# Fitting a helical minibinder to a DUF934 protein

The surface this binder covers on its target, a DUF934 domain-containing protein, is built from helices and loops. A methionine and a phenylalanine form a greasy center, with basic side chains to one side and an exposed loop and an aspartate to the other.

Target sequence: MSVIVTDKGFAADDWPGAIASLEALEDGAEAVDLTNTDDPARLGNRLEQLGLIRIAFPSFSDGRGFTLAKRLRRMGYRGRLRAHGPLIADQYAMARRSGFDEVEIPDDLAARQPEDQWLFRADWQNHDYQSQLKR

The 72-residue minibinder meets this surface with its second and third helices.

Starting sequence: DSLKEMLKRYLRKMDNKDEAEKLYILDGAINEFEKYLEKELESEEDDEELDEDFELFFKVIYKKKKIIDKLR

The predicted pose of the binder on its target:
Amino acid sequence: MSVIVTDKGFAADDWPGAIASLEALEDGAEAVDLTNTDDPARLGNRLEQLGLIRIAFPSFSDGRGFTLAKRLRRMGYRGRLRAHGPLIADQYAMARRSGFDEVEIPDDLAARQPEDQWLFRADWQNHDYQSQLKR
Amino acid sequence: DSLKEMLKRYLRKMDNKDEAEKLYILDGAINEFEKYLEKELESEEDDEELDEDFELFFKVIYKKKKIIDKLR
């Protein structure tokens, strides 16, 4: 159904449990789905307990998800942070810089943007030498 | 200098350019926007301008993607 993108390329989703919406989040939950408009203050003390926060990107062009990632890291969230939606490879470097650990994209998008396009952005982010050559 | 003004400059640079030249110009824009955004990300406060600046950045990326799709 979807592909996880990290600095190492494509992988299957290895999160073992359910990911609940903020509205359905119960005590002891380890993962939450946020919309790009959810207020992260609503997580309260749960922020320290969560192992995964997944932020939905309803459209390619909405910048609020990256801002939300920055806010979560500034609030002290240390777990996995995932962008989920129709992102493309050229966004990957800035997703990482905003605080995301990984990006989840649908299978049909992964087929159209193969792994090497994403690894180029991951490698570019980690090696300024490559960014200088592209200028 | 704002990202809106940078975008305007890059759009003007693409006037009367072929698709390969436009891709080169857009890659330069992406690099410059990333440097600007890296500075904004280091600010202490969330900023609604940051949301808008990311959207401008995504607009540049999408324009590049549309050109690549045409050349396939």

All structures and changes in binding here are computed, not measured. Each trial is compared with the working design, the best so far, and its edits carry forward only where stated. Edited residues always belong to the binder.

## The center and its flanks

Trial 1. Phe54 rests on target Gly63, Phe66 and Met94, while Asp27 has no steady contact. Is binding enhanced by Asp27→Ser with Phe54→Leu?

Prediction: No, diminished. Leu54 keeps the first two contacts but loses target Met94, probably because it cannot span the patch as a ring does. The other edit may contribute.

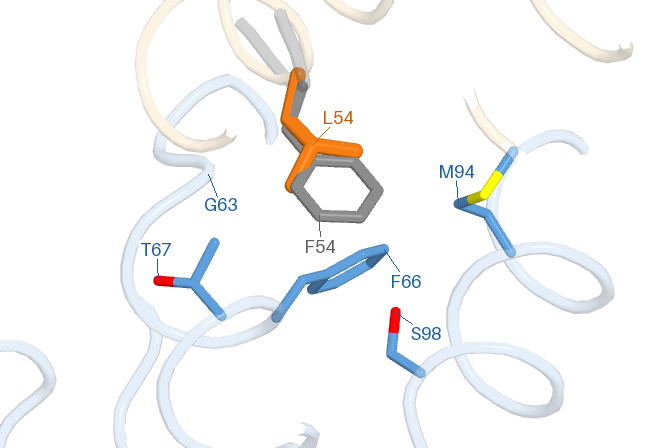
Phe54→Leu, with the old side chain gray, the new one orange, and target Gly63, Phe66 and Met94 blue. These views use one predicted model apiece and draw its polar contacts as dashes; the text follows the consensus of the predictions, so the two can differ.

Trial 2. Leu50 leans on target Thr67. Which direction does binding move with Leu50→Trp?

Prediction: Downward. Tryptophan also reaches target Lys70 and Arg74, but binder Leu41 and Glu55 lose contacts. The bulky ring may unsettle the surrounding fit.

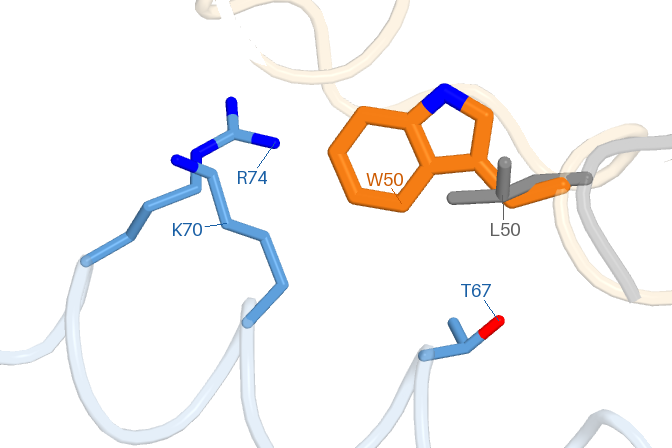
Leu50→Trp beside target Thr67, Lys70 and Arg74.

Trial 3. Neither Lys35 nor Asp46 steadily touches the target. How would Lys35→Pro with Asp46→Glu change engagement?

Prediction: It weakens greatly. Neither new residue makes steady contact. A likely cause is proline inside helix 2, where it cannot donate a backbone hydrogen bond, though that edit is not tested alone.

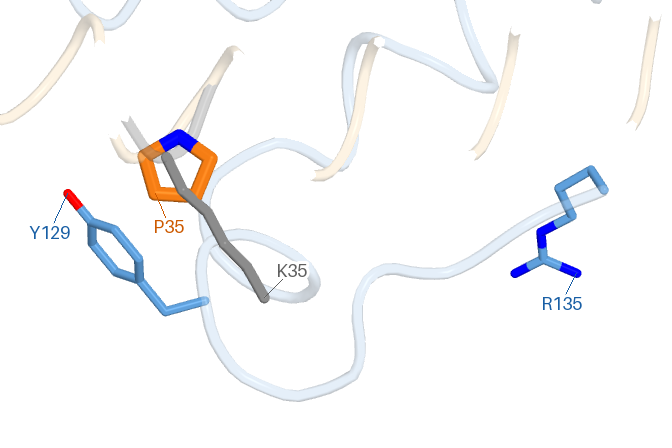
Lys35→Pro with target Tyr129 and Arg135.

Trial 4. Glu44 grazes target Arg74, and Phe58 covers the target's Phe60 to Gly63 stretch, Phe66 and Gln91. Glu44→Ser with Phe58→Asn: good idea or bad for binding?

Prediction: Good idea, computed affinity rises, and both edits join the working design. Asn58 hydrogen-bonds to target Gln91 and the backbone of Phe60 and Ser61. Ser44 makes backbone hydrogen bonds with target Lys70 and Arg74. Satisfying these polar groups plausibly repays the lost ring, but either edit could be responsible.

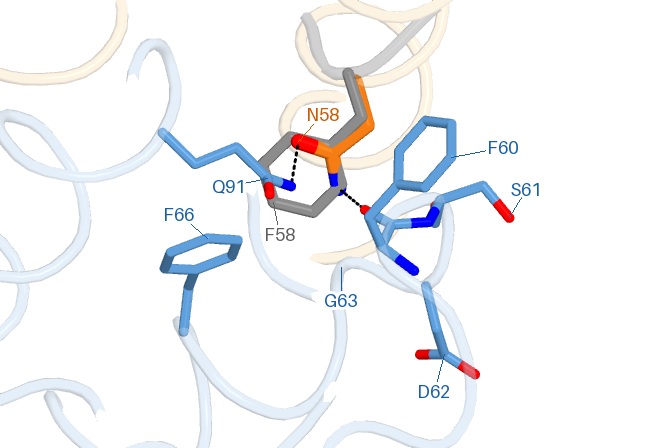
Phe58→Asn among target Phe60, Ser61 and Gln91.

Trial 5. Ser44 now holds those bonds, and Phe54 still spans the center. True or false: Ser44→Glu with Phe54→Val makes a weaker binder.

Prediction: True, much weaker. Glu44 only brushes target Arg74, and Val54 misses target Met94. Both losses may matter, as may valine's poor fit to helices.

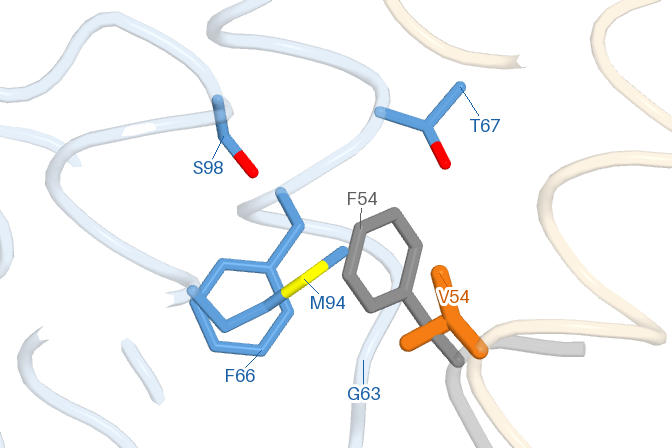
Phe54→Val facing target Gly63, Phe66 and Met94.

## Along the third helix

Trial 6. Leu50 now lies against target Thr67 and Lys70, while Ser43 has no lasting contact. Do Ser43→Leu and Leu50→Asn enhance binding?

Prediction: No, it is sharply diminished. Leu43 finds no partner, and Asn50 hardly reaches either target residue. A short amide is probably a poor cover for threonine's methyl group and lysine's hydrocarbon stem.

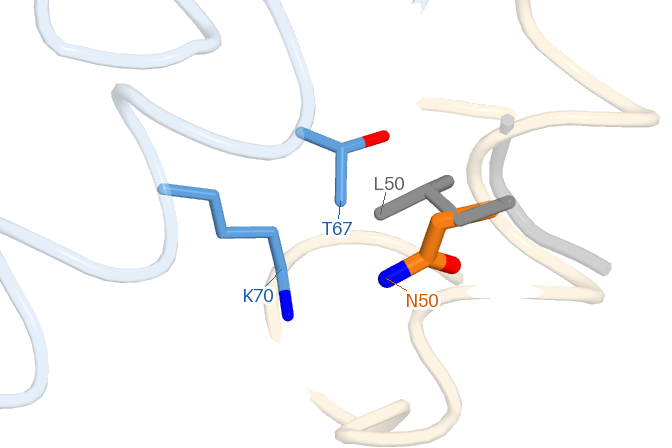
Leu50→Asn beside target Thr67 and Lys70.

Trial 7. Glu55 skims target Ser61 and Gly63. Which way does binding move with Glu55→Lys?

Prediction: Nowhere; it stays about flat. Lys55 just grazes target Ser61, suggesting that charge matters little at so peripheral a position.

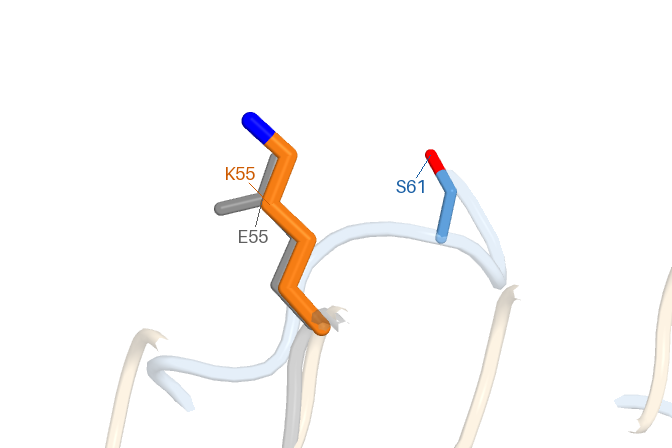
Glu55→Lys near target Ser61.

Trial 8. Ser43 remains unengaged, with Leu50 on target Thr67 and Lys70. What do Ser43→Asp and Leu50→Gln do to engagement?

Prediction: They weaken it. Asp43 makes no steady contact, and Gln50 keeps only target Thr67. This again suggests that position 50 suits a nonpolar side chain, although binder Ser44 also loses its bond to target Arg74.

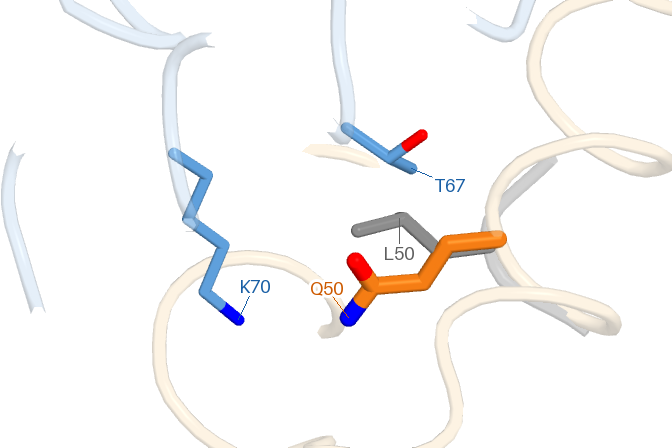
Leu50→Gln with target Thr67 and Lys70.

Trial 9. Asn31 has no regular partner, whereas Phe54 touches target Gly63, Phe66 and Met94. Is Asn31→Thr with Phe54→Val a good idea for binding?

Prediction: Bad idea; modelled binding drops steeply. Thr31 brushes target Arg121, and Val54 again loses target Met94. Two large drops with different companion edits point toward valine.

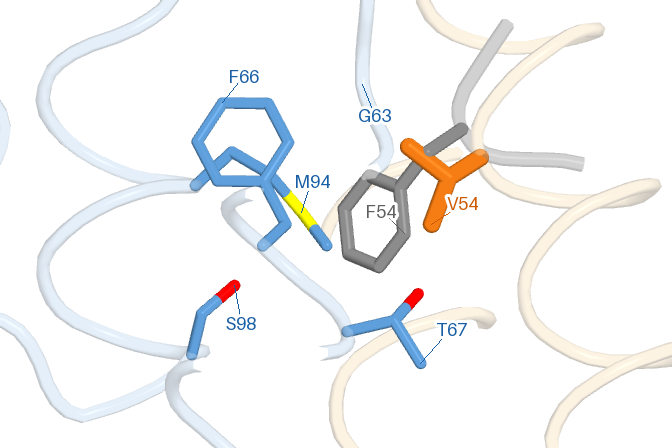
Phe54→Val amid target Gly63, Phe66 and Met94.

Trial 10. Lys65 lies across target Phe60 and Ile88. True or false: Lys65→Met weakens binding.

Prediction: False; binding barely shifts. Met65 retains only target Phe60, so lysine's charge seems dispensable here.

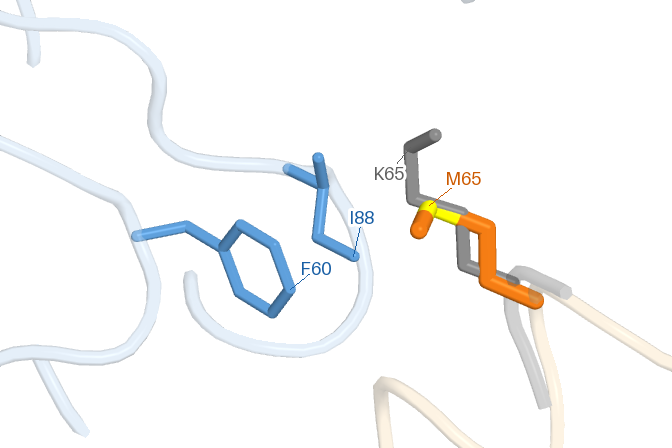
Lys65→Met beside target Phe60 and Ile88.

Trial 11. Leu50 meets target Thr67 and Lys70, and Phe57 meets target Met94. Is binding enhanced by Leu50→Met with Phe57→Met?

Prediction: No, diminished. Both methionines keep the same partners, so their contacts do not explain the result. Ordering two flexible chains may carry a cost.

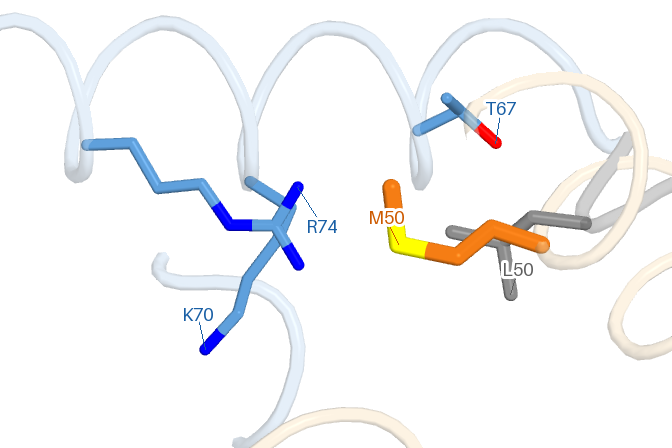
Leu50→Met near target Thr67, Lys70 and Arg74.

Trial 12. Phe54 occupies the center, and Lys65 touches target Phe60 and Ile88. Where does binding go with Phe54→Leu and Lys65→Ile?

Prediction: Far downward. Ile65 keeps only target Ile88. Leu54 retains all three central partners this time, which suggests that merely reaching target Met94 cannot replace a broad aromatic face.

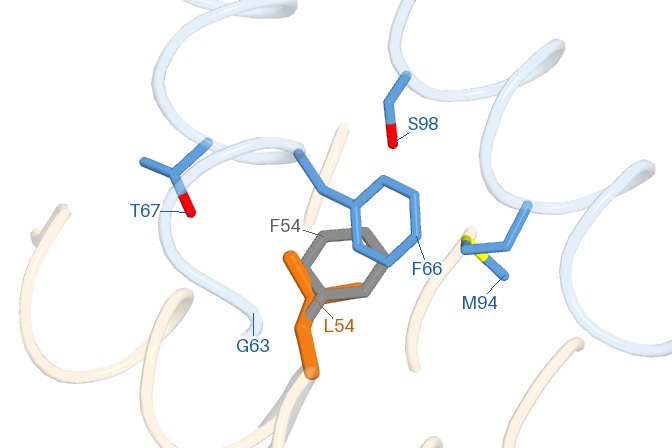
Phe54→Leu against target Gly63, Phe66 and Met94.

## The charged rim

Trial 13. Leu41 nestles against target Lys70, Arg97 and Ser98. How would Leu41→Ile change engagement?

Prediction: It leaves engagement essentially unchanged. Ile41 gives up target Ser98 but still covers the two basic side chains, which is apparently enough.

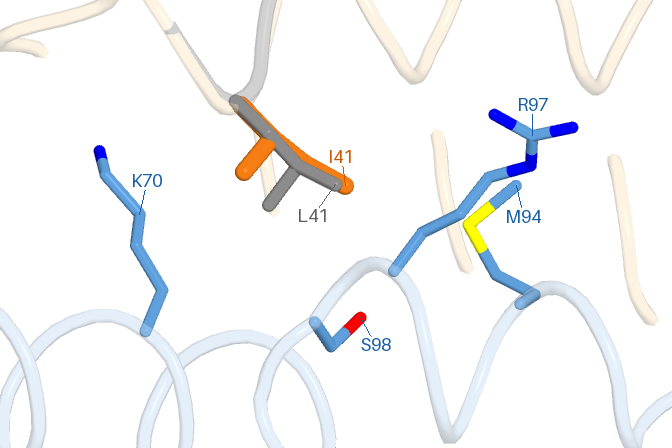
Leu41→Ile among target Lys70, Arg97 and Ser98.

Trial 14. Ile61 presses on target Ile88, Asp90 and Gln91. Ile61→Ala: good idea or bad?

Prediction: Good idea, expected affinity rises, and the edit is kept. Ala61 only brushes target Ile88 and Asp90, but binder Ile30, Phe57 and Lys65 gain contacts with target Asp90, Gln91 and Gln113, respectively. Small, helix-friendly alanine may let its neighbors settle closer to this partly polar patch.

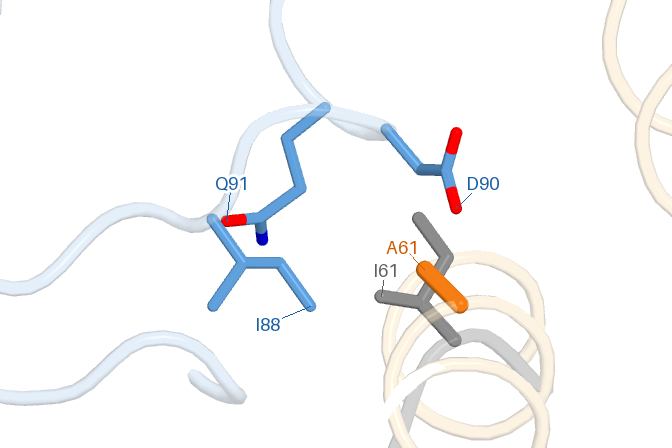
Ile61→Ala facing target Ile88, Asp90 and Gln91.

Trial 15. Glu42 makes a backbone hydrogen bond with target Arg74. Asp51 touches target Arg64 and hydrogen-bonds to target Thr67. True or false: Glu42→Phe with Asp51→Glu weakens the binder.

Prediction: False; binding hardly moves. Phe42 merely grazes target Arg74, while Glu51 keeps the old contacts and adds target Gly63. Small gains and losses may cancel.

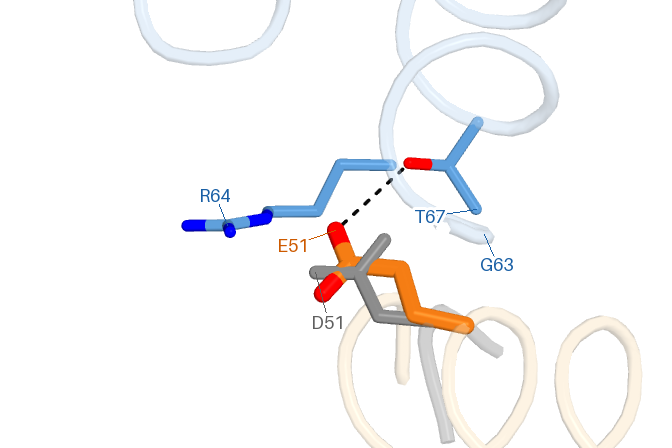
Asp51→Glu beside target Gly63, Arg64 and Thr67.

Trial 16. Glu45 has no steady contact. Lys64 forms a salt bridge with target Asp90, close to the like-charged target Arg121. Do Glu45→Asp and Lys64→Arg enhance binding?

Prediction: Yes, it is enhanced, and both edits carry forward. Asp45 stays unengaged and binder Arg64 keeps lysine's partners, so their contacts leave the gain unexplained. Binder Asp27 and Ile30 now engage target Arg121, which may help, although binder Glu34 loses its salt bridge there.

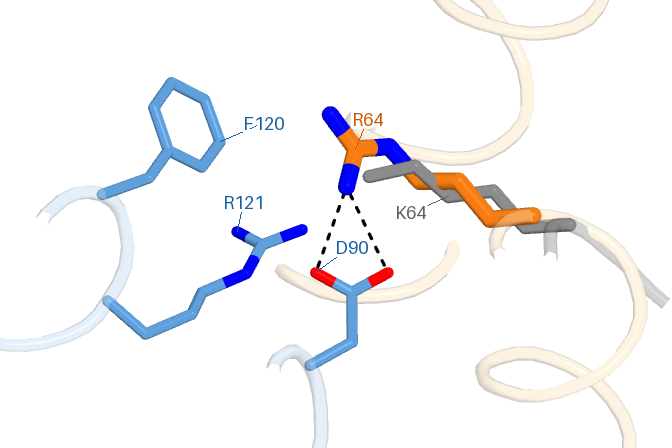
Lys64→Arg near target Asp90, Phe120 and Arg121.

Trial 17. Asn31 skims target Arg121, and Phe57 sits on target Gln91 and Met94. Which direction does binding move with Asn31→Phe and Phe57→Leu?

Prediction: Downward. Phe31 reaches target His127, Asp128 and Gln132, but Leu57 loses target Gln91. New contacts at the edge may not repay thinner packing near the center.

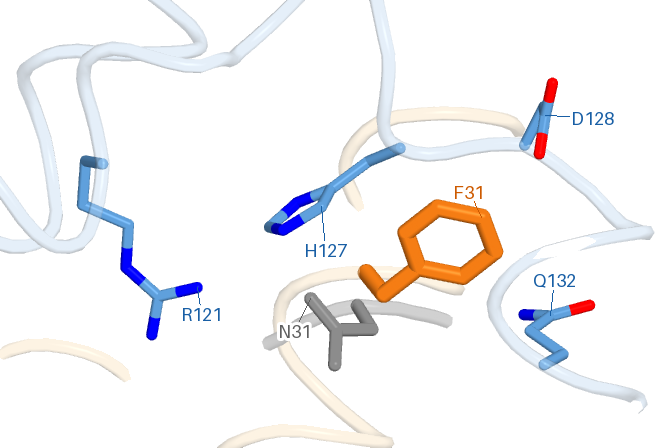
Asn31→Phe with target Arg121, His127, Asp128 and Gln132.

## The whole interface

The best design comes from trial 16 and is predicted to bind far better than the start. It carries Glu44→Ser, Glu45→Asp, Phe58→Asn, Ile61→Ala and Lys64→Arg.

Final sequence: DSLKEMLKRYLRKMDNKDEAEKLYILDGAINEFEKYLEKELESSDDDEELDEDFELFNKVAYKRKKIIDKLR

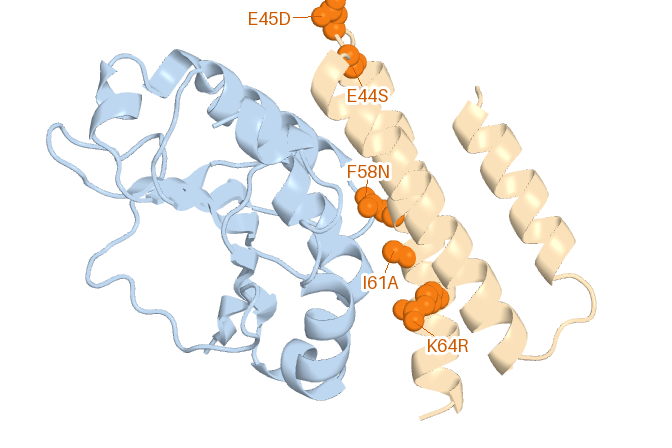
The final complex, with the target pale blue, the binder pale orange and the changed side chains as orange spheres.

The predictions favor a nonpolar core, with binder Phe54 spanning target Gly63, Phe66 and Met94, supported by binder Leu37 and Phe57. Binder position 50 does best with leucine against target Thr67 and Lys70, while position 41 accepts leucine or isoleucine.

Around that core, they favor a binder with Asn58 hydrogen-bonding to the target's loop backbone, a small residue at 61, and Arg64 paired with target Asp90. Asn58 arrives together with Ser44, and Arg64 with Asp45, so those preferences belong to the pairs. Binder positions 55 and 65 tolerate a change of charge.

The changes to avoid, by these predictions, are smaller replacements for the binder's rings at 54 and 57, polar or oversized side chains at 50, and proline within helix 2.